A glutamate near the end of a helix stood at one side of the binding site on the target, a putative lipoprotein from Cyanophyceae. The site continued through a short loop onto strands, including the one that closes the chain. All structures and binding effects described here were computed, and none was measured.

Target sequence: MVRVTNPLLQPLLRAIAPLAVLTLAGCSFSVEGLSFGFGNRTLDAEKLETEISQGLTTQTGLATTAVTCPEDKAIEAGNVFSCEAALEGGQTLAIQVTQSDDEGNVNWSADEGLANLRGLISSETLETQIAQGIAEQLNVEATIDCGAPYRILLTGESFNCTATDNSGNSASVAVTAEDDAGNVVWRLQ

Starting minibinder, 67 residues: MEEIDGDLTEDEAKELMRRYWQAGRLVSLEYEPEPDPEYRTVLLTLRGEDPEERRPVRIRYRRKPPQ

Backbone model:
């Protein structure tokens, strides 16, 4: 059993054999080149909600049930406001929206909201740590595929990644959450 | 259950585990409690001749000094 710590939440434990803590960068998401304004100089909330919902799904893999943005936001460069994405499982994800100009263009970011989710697992961090652990344990260079960029995994829940070497040998890697803070253990299965 | 405790070094144990992986036989690997800090014990589950057969193998080996 090898333990992996989610770096978004802590530098908790140094257990033998399994644990490496990597700092994750790059939880930013932006939409550029799309205009969300129309007629009376207000942002089209419904259009923005749709674009955020599609962008979140594509960029994070997290399933949203609804995105709600404020209505009646005047188009004004530099204004900042929040939208809210309801996720499957009942958590909500805060989305910061910044108006980039006076023509209805916006950028949005889920970074701060993602850091506040319970049980968030980054596949990139996990894949790196599992690959390193397999190399250390077995002297095998494997590529790890954990699927979607993010997922929510609460205490006792599990999922599988796939480890594959350059010769096409593969194994399943079971990942189990130890808590609601993104700390996991993994083992070959 | 097969047990391998023939005073293996860490490198020898890892080479054995690597060979099981390369043969497509390694299903799982789990560390077990080991009271002597100079050693480590792993439990492997290996694939047998039948696709659903599982064979446990326990390996005890001497750890390298901390780096």

The binder's first helix lay along target residues Glu136 to Val140, while its second strand met the target's tail. Each step tested a swap on the baseline, the best design up to that point.

The first step was W21S. The binder's Trp21, on the first helix, had packed against target Val140, Ala163, Asp165, Asn169 and Ala171 and hydrogen-bonded to Asp165. The swap was predicted to be damaging. No reliable pose emerged, probably because serine could neither cover that broad surface nor reach as far as the indole NH.

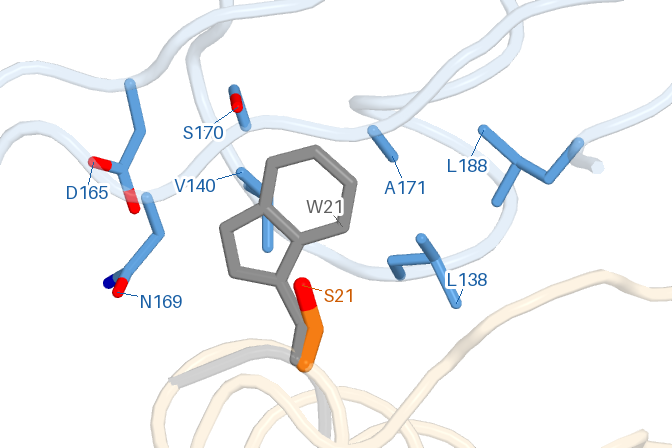
W21S near target Val140, Asp165 and Ala171, with the old side chain gray, the new one orange and target residues blue. Each close-up shows one of several predicted models, with close polar atoms joined by dashes; the text follows the consensus of the predictions, so the two can differ.

E30V replaced a second-strand glutamate that had no steady contact with the target. This was predicted to be damaging, and the binder's placement became uncertain. The contacts did not explain why.

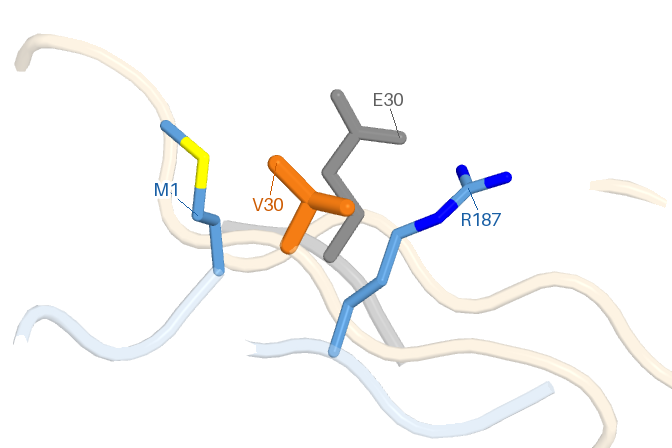
E30V with target Met1 and Arg187.

Next door, Y31R changed a tyrosine that rested against target Gln137. The prediction was advantageous. Arg31 hydrogen-bonded to Gln137 and formed a salt bridge with target Glu136, as did the binder's Lys14, although the binder's Glu10 now sat near that like charge. A long, positive side chain seemed to suit this acidic, polar patch. Y31R entered the baseline.

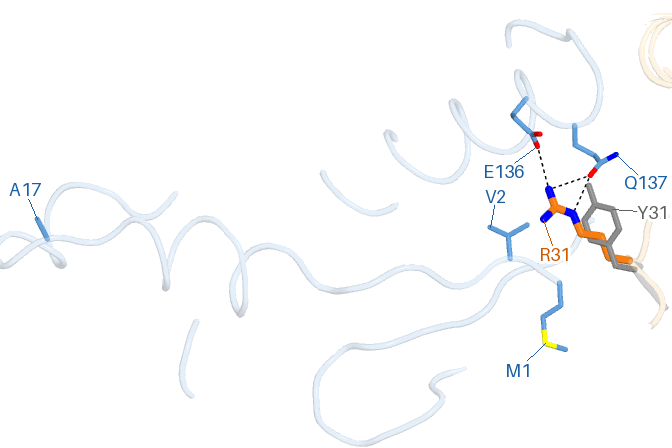
Y31R with target Glu136 and Gln137.

V42H altered a third-strand valine that only grazed target Gln137. It was predicted to be severely damaging, leaving no credible pose. So slight a contact could hardly account for that, but a larger polar ring may have disturbed the binder's own packing.

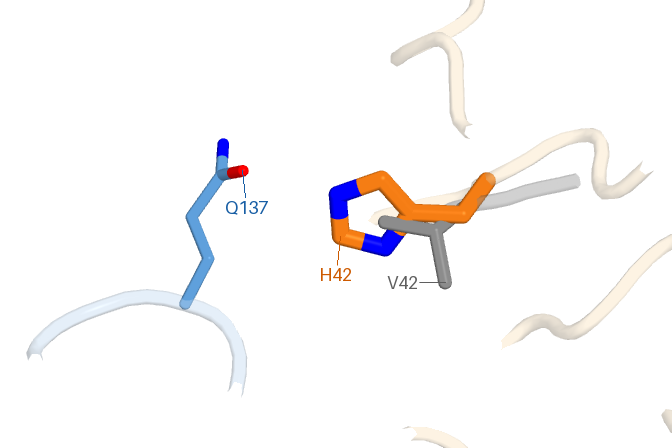
V42H beside target Gln137.

With R31P, the step returned to the binder arginine that engaged target Glu136 and Gln137. Proline was predicted to be damaging. It made no steady contact, and the binder also lost Lys14's salt bridge and Leu29's packing on Gln137. Lacking both a charge and a backbone NH, proline probably suited neither the patch nor the strand.

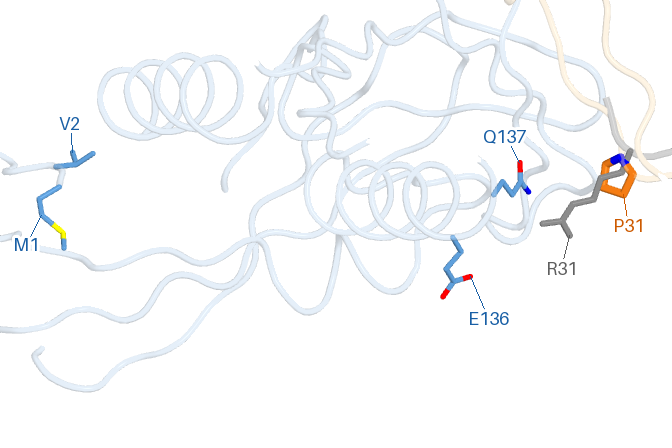
R31P with target Glu136 and Gln137.

The binder's Ser28, which brushed target Leu188 and Gln189 from the second strand, was changed by S28D. The computed effect was damaging. Asp28 gained a salt bridge to target Arg187, and the binder's Leu26 reached Leu188, but Lys14's bridge to Glu136 and Arg31's hydrogen bond to Gln137 disappeared. The new charge pair apparently came at the expense of contacts across the site.

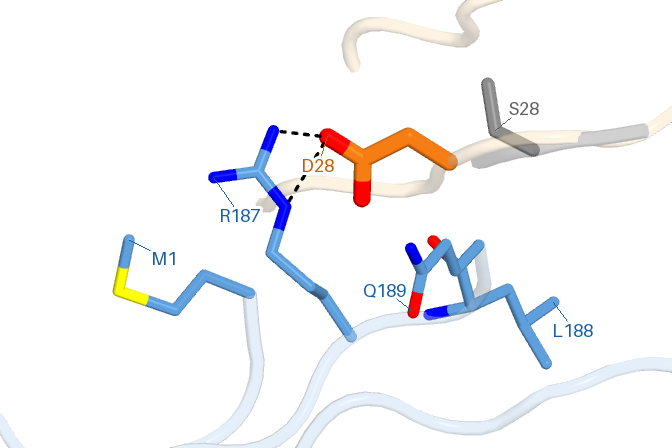
S28D with target Arg187, Leu188 and Gln189.

R31F put an aromatic ring in place of the arginine bonded to target Glu136 and Gln137. It was predicted to be damaging. Phe31 packed on Gln137 much as the original tyrosine had, while the binder's Lys14 lost its salt bridge and its packing on target Asn139. Packing alone seemed a poor substitute for arginine's polar bonds.

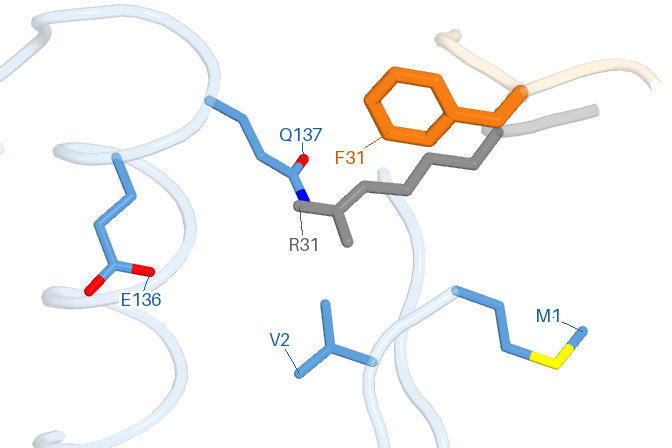
R31F with target Glu136 and Gln137.

On the fourth strand, Y61S shortened a tyrosine that hydrogen-bonded to target Gln137 in the baseline. This swap was modelled as damaging. Ser61 had no stable partner on the target, and the bridges from the binder's Lys14 and Arg31 to Glu136 were gone. Serine kept a hydroxyl but presumably held it too far away.

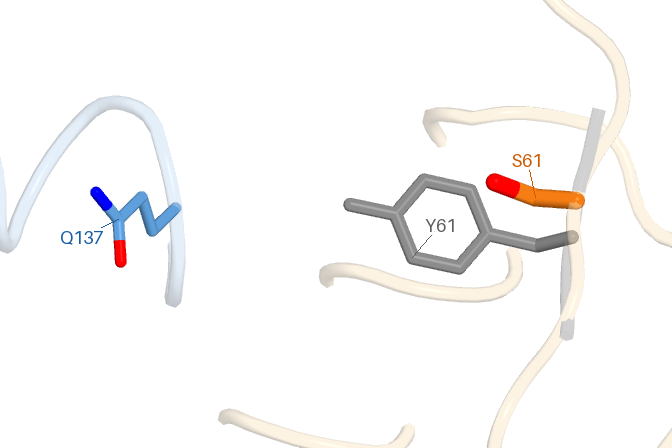
Y61S with target Gln137.

K14R exchanged one positive residue for another on the first helix. Lys14 had packed on target Glu136, Gln137 and Asn139, with a salt bridge and a hydrogen bond to Glu136's backbone. Arginine was predicted to be advantageous and was carried forward. It hydrogen-bonded to the backbones of both Ala135 and Glu136 and still packed on Asn139. Glu136 lost its salt bridges, including those from the binder's Arg31 and Arg40, but also its closeness to the binder's Glu10. Carbonyls are exposed at the end of a helix, and the guanidinium group probably satisfied them better than lysine's single amine.

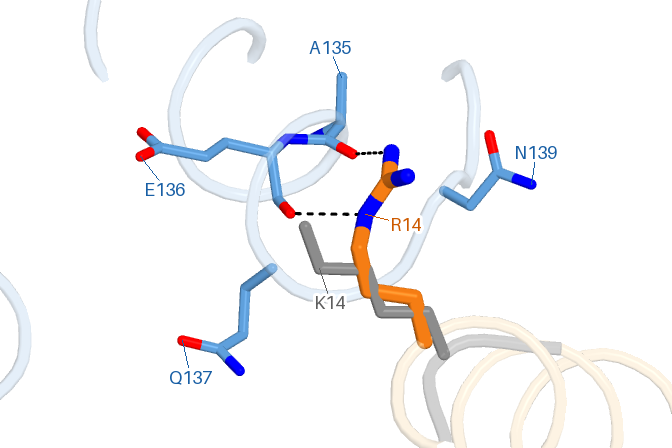
K14R with target Ala135, Glu136, Gln137 and Asn139.

L43F enlarged a third-strand leucine with no lasting target contact. It was predicted to be tolerated, with essentially no change. Phe43 likewise stayed out of the interface, and the baseline kept leucine.

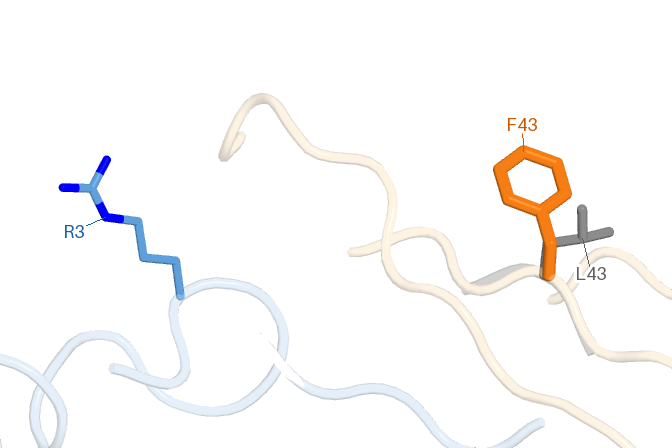
L43F with target Arg3.

R18D reversed the charge of a first-helix residue that lay against target Asn139 and Val140. The swap was predicted to be severely damaging. The complex had no dependable arrangement. Aspartate probably lacked the length to cover this loop, and it brought negative charge toward a site already carrying Glu136 and Asp165.

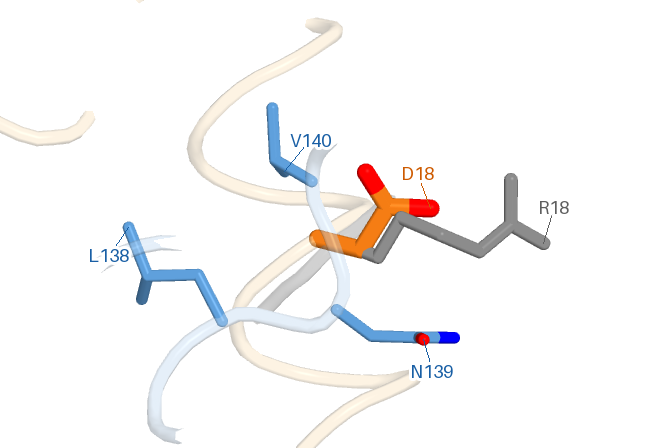
R18D with target Leu138, Asn139 and Val140.

E10Y replaced a first-helix glutamate that by then had no steady target contact. Tyrosine was predicted to be advantageous and joined the baseline. It hydrogen-bonded to the backbone of target Glu136, while the binder's Arg14 gained a hydrogen bond to Asn139 and its Glu30 a salt bridge to Arg187. The likely benefit was a long, neutral donor at the end of the target helix, where there had been an acid.

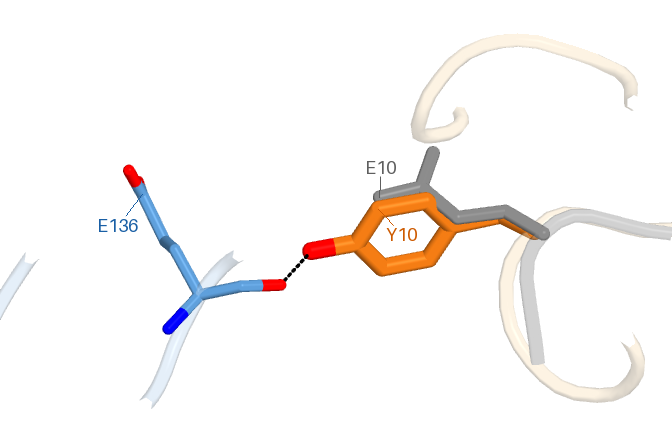
E10Y with target Glu136.

Y61H tried a different ring in place of the binder tyrosine hydrogen-bonded to target Gln137. The predicted effect was damaging. His61 held no steady contact. Histidine can form hydrogen bonds but, like serine, is shorter than tyrosine, which suggested that reach mattered here.

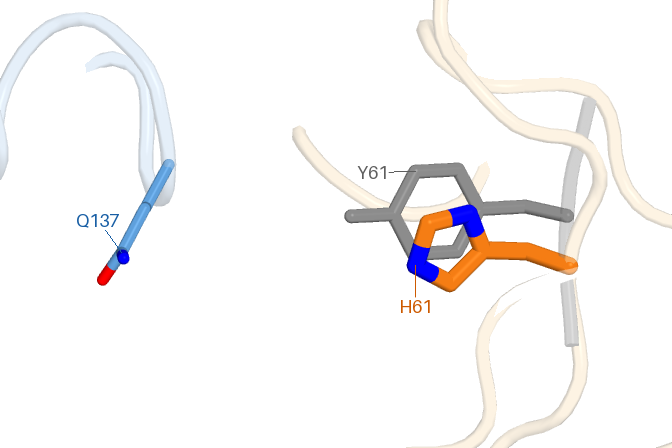
Y61H with target Gln137.

S28G removed the binder side chain that lightly touched target Leu188 and Gln189. Glycine was predicted to be tolerated, leaving the design about level, and was not adopted. The faint contacts remained, though the binder's Glu30 lost its bridge to Arg187. Neither that bridge nor the serine hydroxyl appeared to contribute much.

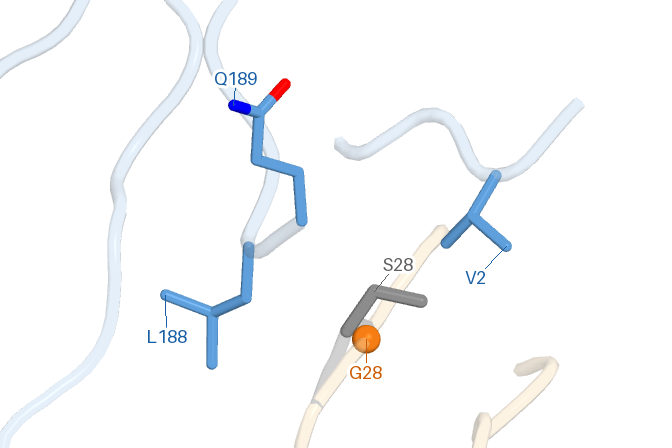
S28G with target Val2, Leu188 and Gln189.

In R58M, a fourth-strand arginine with no regular target partner became methionine. The computation found this tolerated, neither better nor worse. Met58 also made no steady contact, so the charge seemed dispensable, but the baseline stayed as it was.

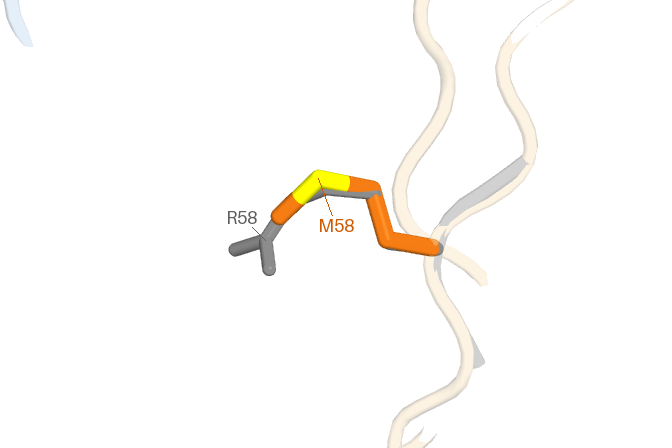
R58M, with no target residue close enough to be drawn.

L29A trimmed a second-strand leucine that packed on target Gln137 and Leu188 and paired backbone to backbone with Leu188. It was predicted to be severely damaging. The binder shifted, Ala29 only skimmed those residues, and the binder's Tyr61 lost its hydrogen bond to Gln137. Alanine can make the same backbone bond, so leucine's bulk was probably what held the strand in place.

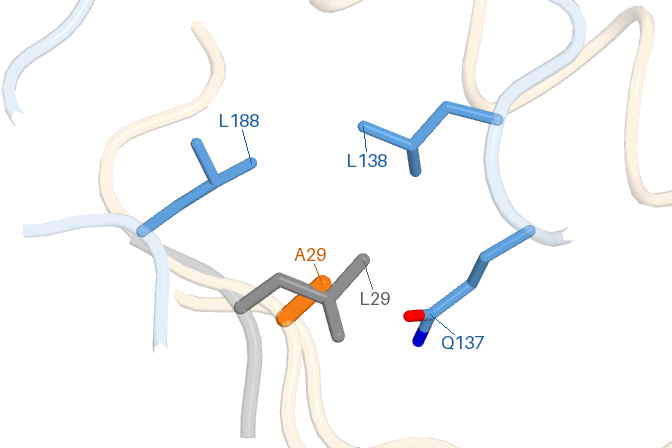
L29A with target Gln137, Leu138 and Leu188.

E38D shortened an acidic residue in a binder loop that had no persistent target contact. The swap was predicted to be tolerated and made no real difference. Asp38 kept the charge and stayed off the interface, and it was not retained.

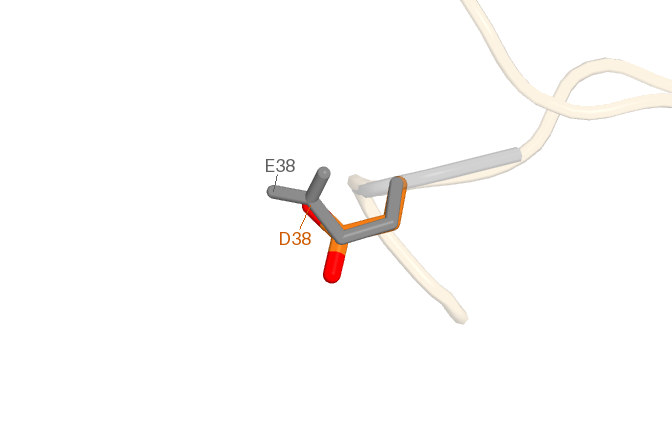
E38D, with no target residue within drawing range.

Q22W placed a large ring on the first helix, where glutamine had only just reached target Asn169. This was predicted to be severely damaging. No trustworthy pose was found. The ring may have crowded the seat of the binder's neighbouring Trp21, though no contacts were available to confirm that.

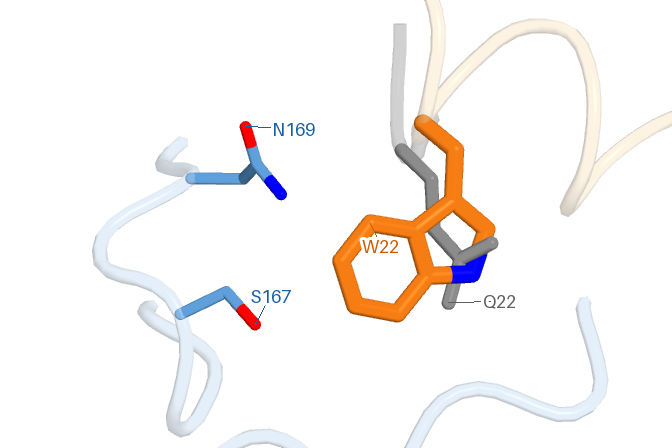
Q22W with target Ser167 and Asn169.

The best design carried E10Y/K14R/Y31R. It was predicted to be far better than the start, with a confidently modelled interface.

Final sequence: MEEIDGDLTYDEARELMRRYWQAGRLVSLEREPEPDPEYRTVLLTLRGEDPEERRPVRIRYRRKPPQ

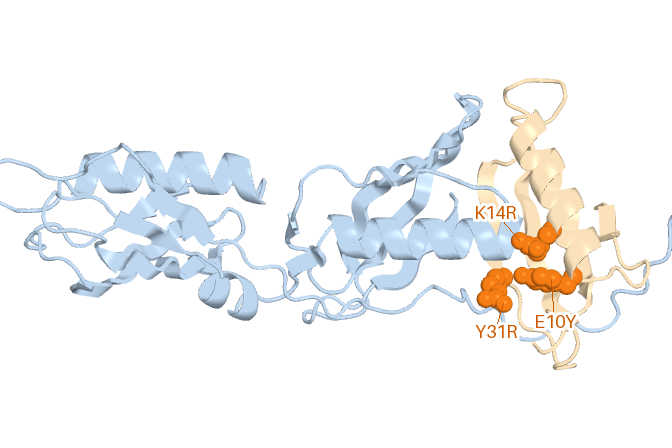
The whole final complex, with the target pale blue, the binder pale orange and the side chains changed by E10Y/K14R/Y31R as orange spheres.

Taken together, the predictions favored long hydrogen-bond donors at the end of the target helix: the binder's Tyr10 and Arg14 for the backbone at Ala135 and Glu136, and its Tyr61 for Gln137. They preferred arginine at binder position 31 over tyrosine, phenylalanine or proline, although it finally packed on target Ile16, so its early salt bridge may not have been its whole value.

The predictions also favored substantial side chains for packing, with the binder's Trp21 over the patch around target Val140 and Asp165, Arg18 along Asn139 and Val140, and Leu29 between Gln137 and Leu188. The binder's Met17 and Leu26 covered target Leu138 but were never varied. The swaps to avoid, by these predictions, were shorter residues at binder positions 21, 29 and 61, aspartate at 18 or 28, valine at 30, and bulky rings at the marginal positions 22 and 42.